Side-chain changes in a nanobody designed against a BrnT family toxin

Target, a BrnT family toxin from Pseudomonadota: MKITFDPHKNARNRQKQGIDLAEIEAVFYDPYAITIEDLDHDEERFVTIGQDHLGRVVIVAYHYRGNHELRVISARTAQRHERQHDEQEAHHARTR

Starting nanobody, numbered sequentially along the chain: EVQLVESGGGLVQAGGSLRLSCVASGITIDSHMLAWYRQPPGNERDWVATIIARSVYLADSVKGRFTVSRDNAKNTLYLQMNSLEPEDTATYYCWDLGGQIWGQGTLVTVSS

Folding the sequences together gives this model.
């Protein structure tokens, strides 16, 4: 899998969200991550919600470019209700 | 634990059709990025298709001949292969990105 991003957007994402887009690959490898389509009328894009390498629940927006290339647009930490849903899924899976 | 089990492979004549199945357990497939790969004899594993949410992406070599779908009630991913050619001969694998899990593969042999 290849992850790419615009360095200018990454600088803004670090400033505004405290997240470096070069460091979110672990979100995609979270086995309990959830991927949904973000209905953007200009272009298909997706959102993946999962844990990063620091254990934060992160929401990553990206385009899929085929052949395992993900073009990351932005990333932010999950809001309280978004985290609760993700944590309930992870807890449920662990206890089974 | 996460498991993927492929089935549906076999021997088919050129021009024929097969449908491969990948049954998942331990995950819900409609929220995962899933893919089909194939490994021709003596060659590296090649990407065939990816499904993300409702979107399907196909390798150029199979566009117009292969389709991908899933049945969420059966937690199963499908690869419908039509107009098969001898060059499609390979072991076909299902792959889940999130779990980084491969199935064991199912062999497809296309005779001329």
């Amino acid at each position: 899998m290849k992850i790419t991003f615009d360095p200018h957007k990454n600088a803004r994402n670090r400033q505004k969200q405290g997240i470096d887009l070069a460091e979110i690959e672990a979100v995609f490898y979270d086995p309990y991550a959830i991927t949904i389509e973000d209905l953007d009328h200009d272009e298909e894009r997706f959102v993946t919600i999962g844990q990063d390498h620091l254990g934060r629940v992160v929401i990553v927006a990206y385009h899929y470019r085929g052949n395992h290339e993900l073009r990351v647009i932005s990333a932010r930490t999950a809001q309280r209700h978004e985290r609760q849903h993700d944590e309930q899924e992870a807890h449920h899976a662990r206890t089974r | 634990e996460v498991q993927l089990v492929e089935s549906g492979g076999g021997l088919v004549q050129a021009g024929g059709s097969l449908r491969l199945s990948c049954v998942a357990s331990g995950i819900t497939i409609d929220s995962h990025m899933l893919a089909w790969y194939r490994q021709p004899p003596g060659n590296e594993r090649d990407w065939v298709a990816t499904i993300i949410a409702r979107s399907v992406y196909l390798a150029d070599s199979v566009k117009g001949r292969f389709t991908v779908s899933r049945d969420n009630a059966k937690n199963t991913l499908y690869l419908q292969m039509n107009s098969l050619e001898p060059e499609d001969t390979a072991t076909y694998y299902c792959w889940d990105l999130g779990g980084q899990i491969w199935g064991q593969g199912t062999l497809v042999t296309v005779s001329s």

All structures and binding outcomes here come from prediction, and none has been measured.

G98V, in the binder's CDR3, probably brings a large loss in affinity. Glycine lies just within reach of target F28, Y29, D30 and P31, whereas the valine variant has no reliable placement on the target. A side chain that branches close to the backbone may fit poorly here. The starting sequence remains the working design.

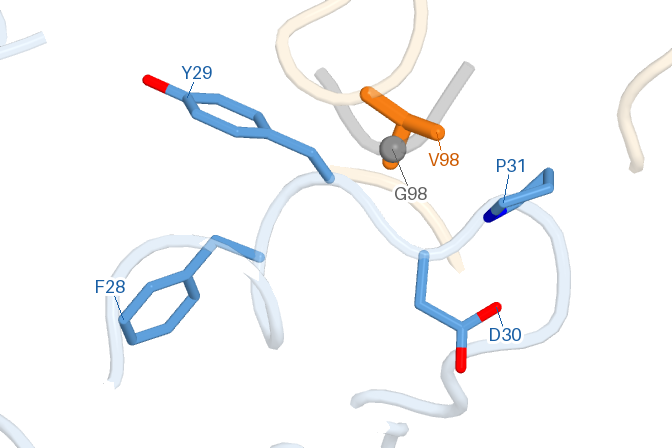
G98V beside target F28, Y29, D30 and P31, with the old side chain gray, the new one orange and target residues blue. Each close-up shows one of several predicted models, with close polar atoms joined by dashes; some don't hold up in repeat predictions, and the text doesn't count them.

With S31E in CDR1 and T50Q in CDR2, engagement with the target likely fades sharply. Binder S31 rests on target I34 and forms a backbone-to-backbone hydrogen bond with target T35, while binder T50 packs against and hydrogen-bonds to target Y64. No dependable complex emerges, and the loss cannot be assigned to either change alone.

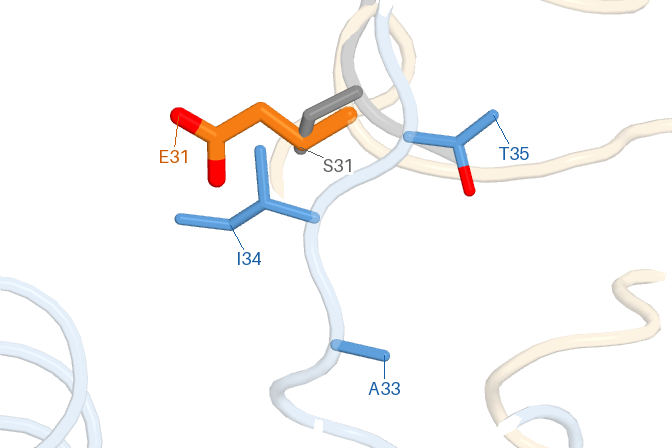
S31E, overlaid on the earlier pose, near target A33, I34 and T35.

After H32R in CDR1 and G98Y in CDR3, the binder is predicted to hold on far more loosely than the working design. Binder H32 only grazes target P31 and A33, close to the patch that binder G98 faces. The variant's position is uncertain; either larger side chain, or both, could crowd this region.

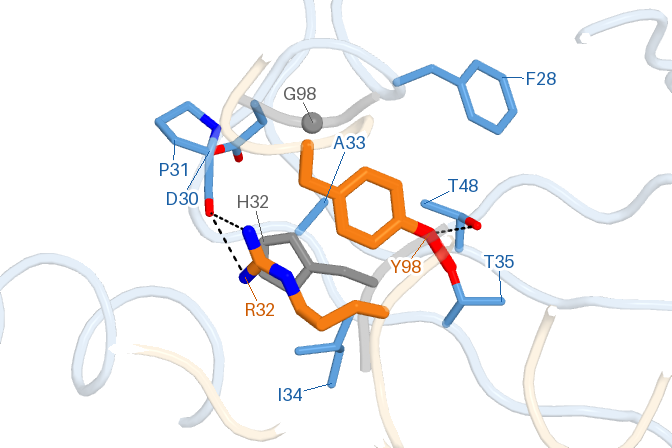
G98Y and H32R near target F28, P31, A33 and T35.

Y57R in CDR2 produces much looser predicted binding. The tyrosine hydrogen-bonds to target E44 and packs against target F46 and Y64. Arginine could in principle pair with the glutamate, but no convincing arrangement appears, suggesting that charge cannot replace the ring.

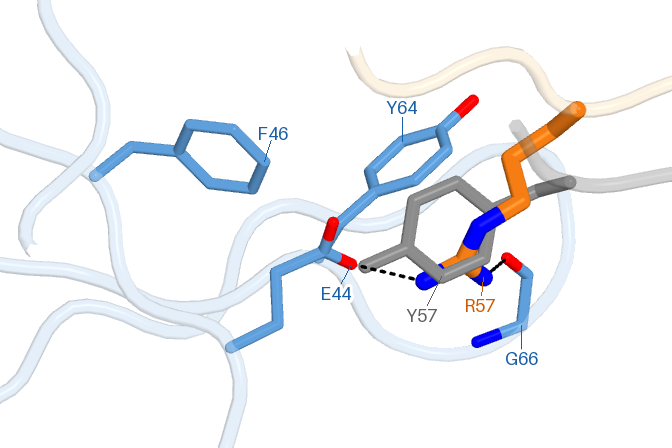
Y57R near target E44, F46 and Y64.

As for Y57Q, the binder is expected to bind far worse, and the complex is poorly defined. Glutamine can still form hydrogen bonds but lacks a broad aromatic face, which again points to the packing against target F46 and Y64.

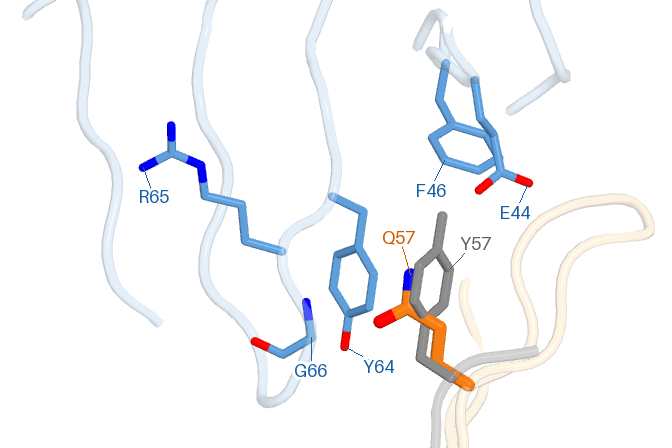
Y57Q near target E44, F46 and Y64.

S31Y probably makes no real difference to affinity. Like serine, tyrosine lies against target I34 and keeps the backbone hydrogen bond to target T35, which needs no particular side chain. The ring fits without evident benefit and is not retained.

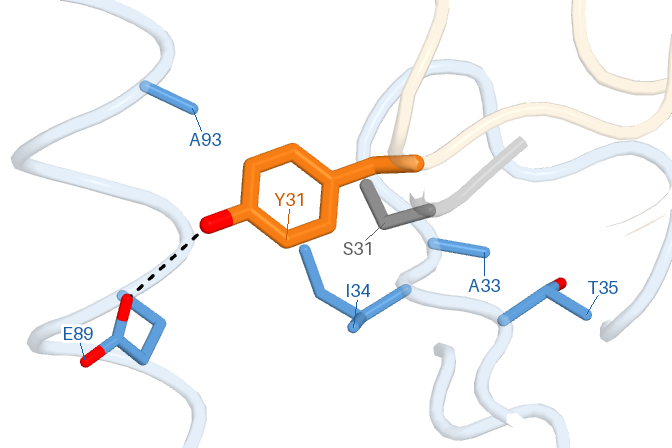
S31Y near target A33, I34 and T35.

The D30I variant's engagement likely remains steady. This CDR1 aspartate has no consistent contact with the target, and isoleucine merely brushes target T35. The position appears too peripheral for added hydrophobic surface to matter, and the aspartate stays.

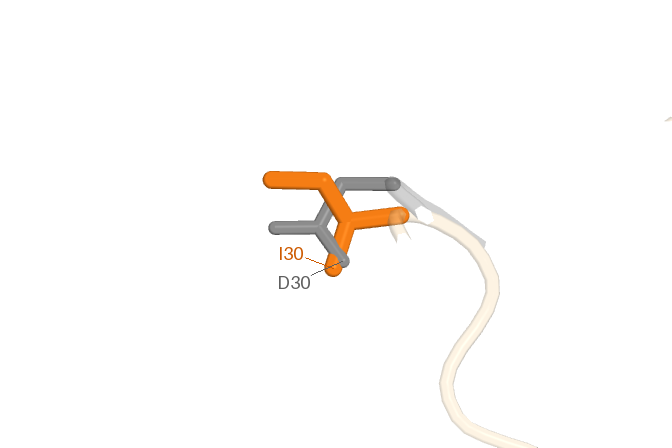
D30I, with no target residue close enough to be drawn.

After H32M, the binder's predicted hold is far weaker, and it finds no well-defined position. The histidine's light contact with target P31 and A33 does not explain so large an effect, though its ring might help shape CDR1.

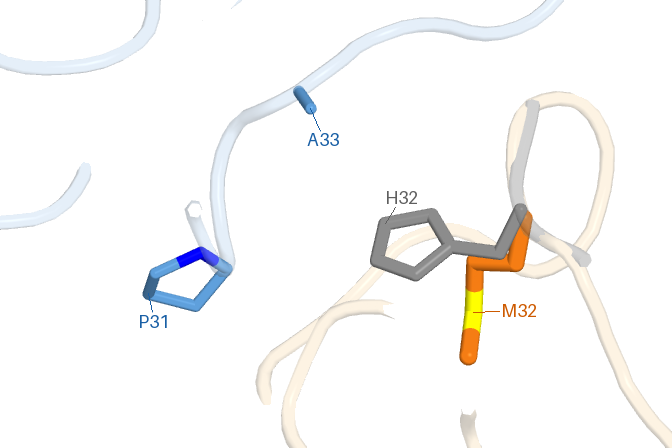
H32M, overlaid on the earlier pose, near target P31 and A33.

Y57D produces much looser modelled binding, with no reliable complex. Aspartate removes the ring that meets target F46 and Y64 and would bring a negative charge near target E44. Positive, neutral and negative replacements all fare badly, so the lost tyrosine ring is the simplest shared explanation.

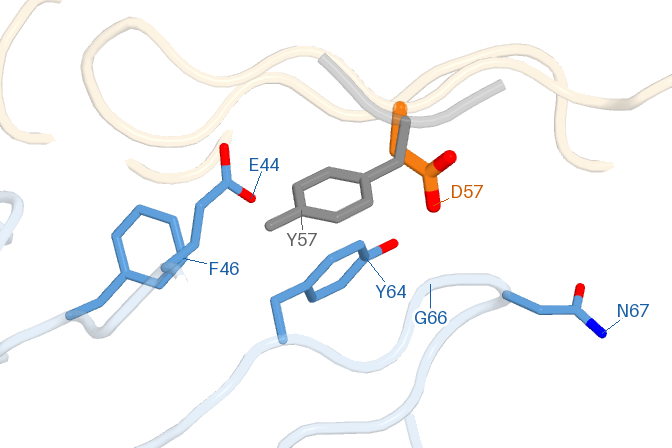
Y57D near target E44, F46 and Y64.

As for T50I, the binder is predicted to bind far worse and cannot be placed with confidence. Isoleucine keeps threonine's branching but trades the hydroxyl that bonds to target Y64 for extra hydrocarbon. This variant alone cannot separate the lost bond from a poor fit.

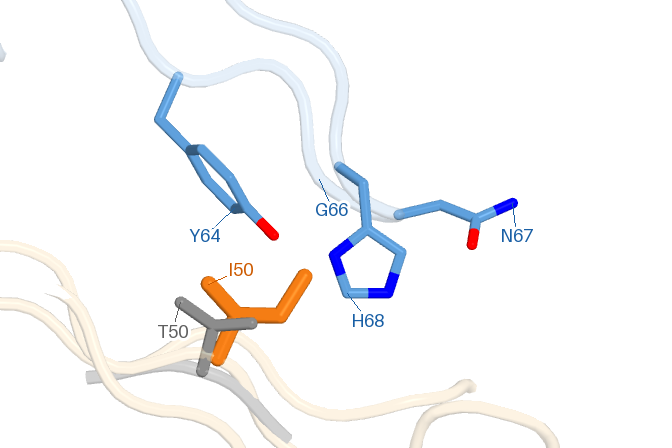
T50I, overlaid on the earlier pose, near target Y64, G66, N67 and H68.

L97Y in CDR3 probably causes a large loss in affinity. Leucine sits against target M1 and Y29, while the tyrosine variant yields no trustworthy structure. A longer, rigid ring with a polar tip may suit this hydrophobic patch poorly.

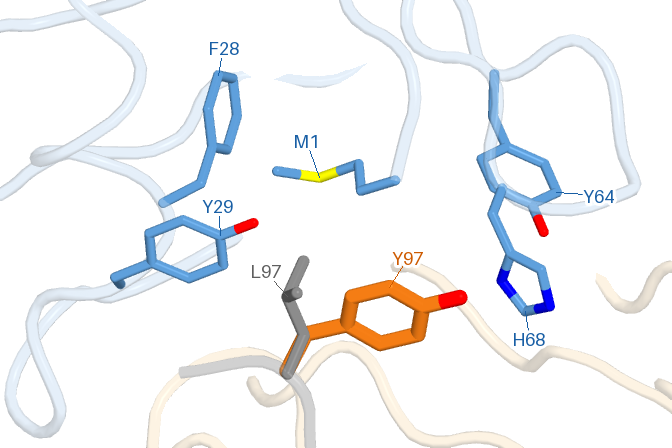
L97Y, overlaid on the earlier pose, near target M1, F28 and Y29.

With S31N and G98H, engagement likely intensifies. Asparagine keeps the serine's contacts with target I34 and T35. Where glycine made only glancing contact, histidine packs against target F28 and A33 and hydrogen-bonds to target T35 and the backbone of target F28. Its compact polar ring may satisfy groups that valine cannot, while needing less room than tyrosine. The new contacts belong to histidine, but the gain can be credited only to the pair. Both changes enter the working design.

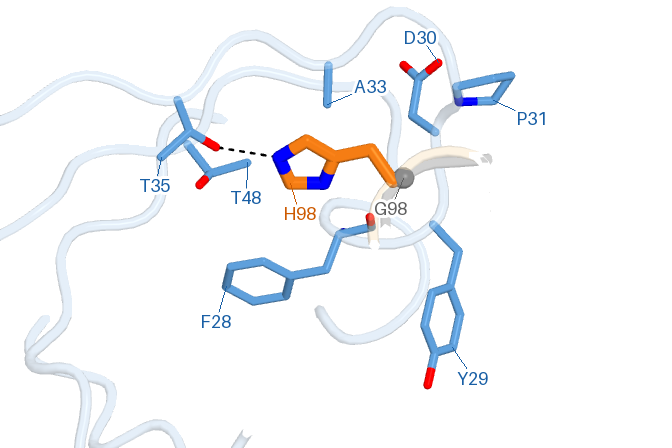
G98H near target F28, A33 and T35.

After R54P in CDR2, the binder is expected to hold on far more loosely than this new working design. Arginine forms a salt bridge with target E37, and the proline variant has no dependable placement. Proline both removes the charge and constrains the loop backbone, and either effect could be responsible.

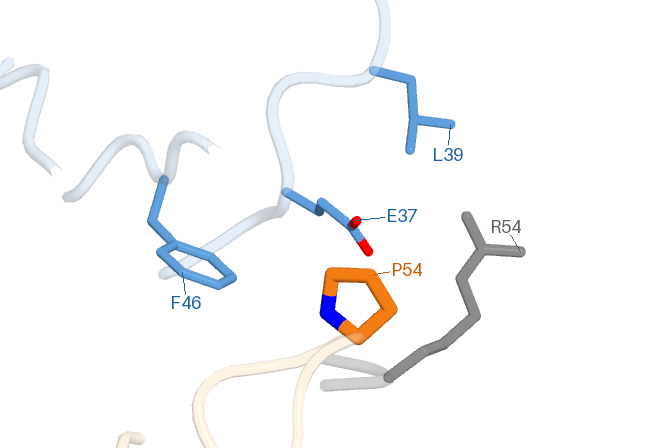
R54P, overlaid on the earlier pose, near target E37, L39 and F46.

T50L produces roughly equivalent predicted binding and is not retained. Leucine gives up the hydrogen bond to target Y64 but packs against it and reaches target M1. Other contacts shift: binder W47 meets target H68, binder A53 meets target T35, and binder S55 gains a backbone hydrogen bond with target E37. Meanwhile, binder M33 leaves target Y64, and binder Y37 loses its bond and packing with target H68. The threonine hydroxyl thus seems dispensable here. Isoleucine's loss may reflect its shape, although it was tried in an earlier background.

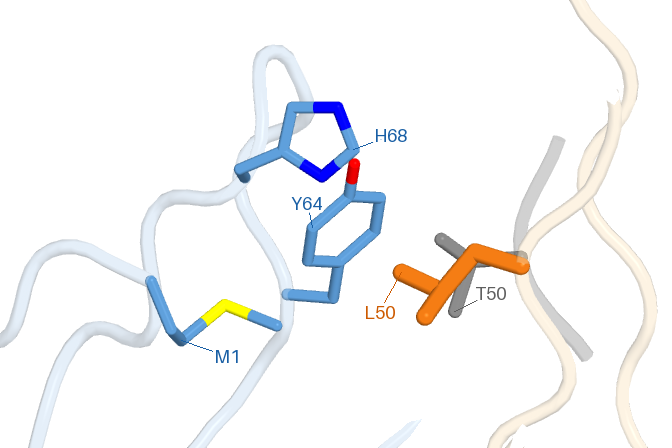
T50L near target M1, Y64 and H68.

As for Q100R in CDR3, the binder is predicted to bind better, and the change joins the working design. Both glutamine and arginine pack against target Y29. Arginine's long chain and flat, charged end can suit an aromatic face, but no new contact accounts for the gain.

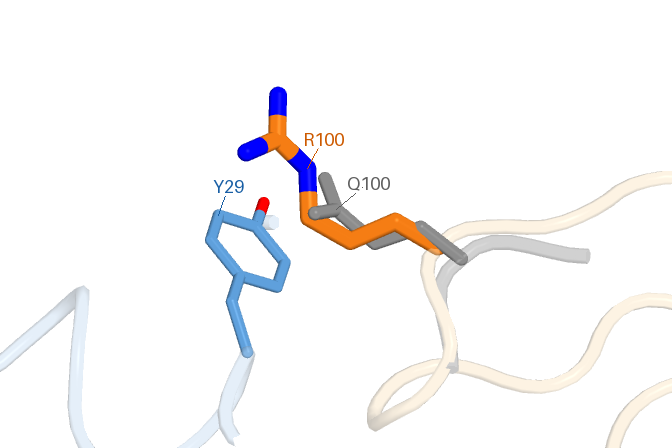
Q100R beside target Y29.

M33I in CDR1 probably brings a gain in affinity and is carried forward. In the working design, methionine touches target T35 and Y64. Isoleucine keeps only the contact with target T35, while binder L97 now packs against target F28. The shorter, stiffer side chain may let neighboring residues settle more closely.

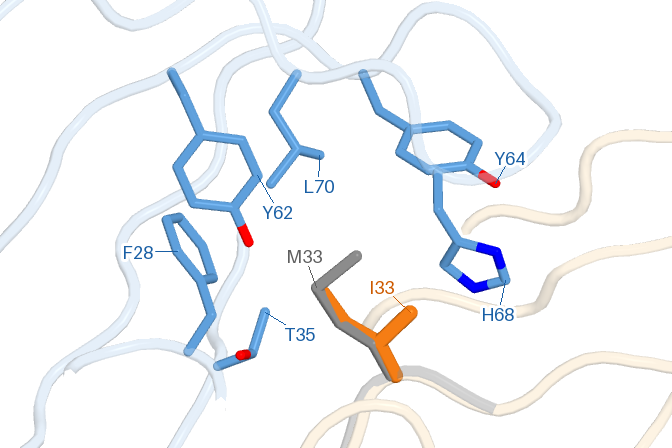
M33I near target F28, T35, Y62 and Y64.

With N31S, which restores the starting residue, engagement likely fades sharply, and the asparagine stays. It packs on target I34 and shares a backbone hydrogen bond with target T35, whereas the serine variant has no reliable placement. Serine made those same contacts in the starting design, so they do not explain the loss. The need for asparagine may depend on the other changes now present.

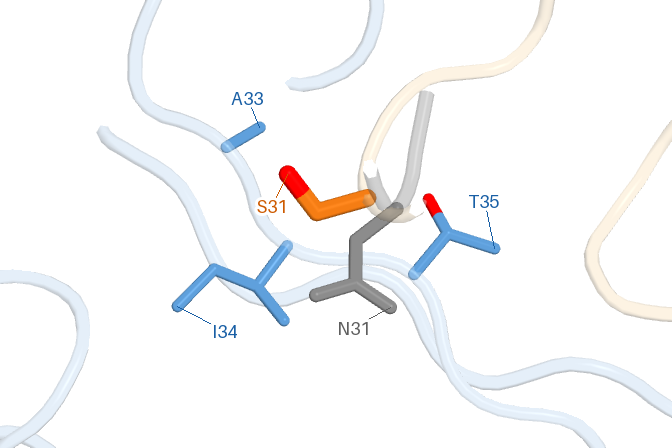
N31S near target A33, I34 and T35.

The best design carries S31N, M33I, G98H and Q100R. It has a confidently modelled interface and is predicted to bind far better than the starting nanobody.

Final sequence: EVQLVESGGGLVQAGGSLRLSCVASGITIDNHILAWYRQPPGNERDWVATIIARSVYLADSVKGRFTVSRDNAKNTLYLQMNSLEPEDTATYYCWDLHGRIWGQGTLVTVSS

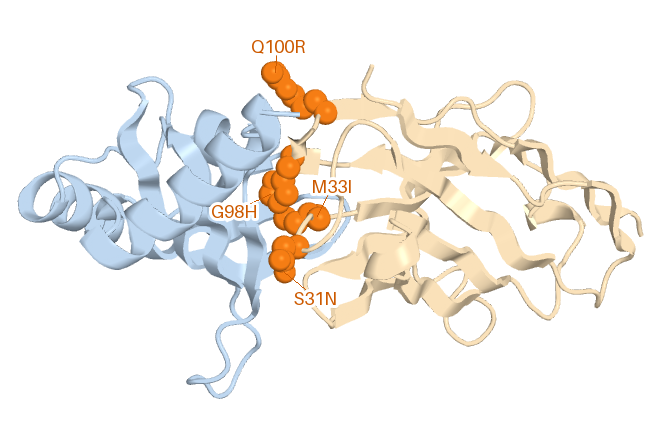
The final complex, with the target pale blue, the binder pale orange and side chains that differ from the start as orange spheres.

Against this target, the predictions favor a CDR2 that covers target F46 and Y64 and offers polar partners to target E44 and E37. Binder Y57 supplies both a ring and a hydrogen bond, supported by binder I52 and S55. Arginine is preferred to proline at binder position 54, and position 50 accepts threonine or leucine. In the framework, binder Y37 and W47, which were not varied, meet the target loop from G66 to H68.

Around target M1, F28 and Y29, the predictions favor leucine at binder position 97, a compact hydrogen-bonding histidine at 98 (tried only alongside S31N) and arginine at 100. CDR1 does best with N31 pairing its backbone with target T35, H32 bonding to the backbone of target P31, and a short hydrophobic I33, while position 30 appears to matter little.

The predictions disfavor polar or charged replacements for the ring at binder position 57, valine at 98, tyrosine at 97, isoleucine at 50, proline at 54, methionine at 32 and, in the final background, serine at 31. S31E with T50Q and H32R with G98Y are disfavored as pairs.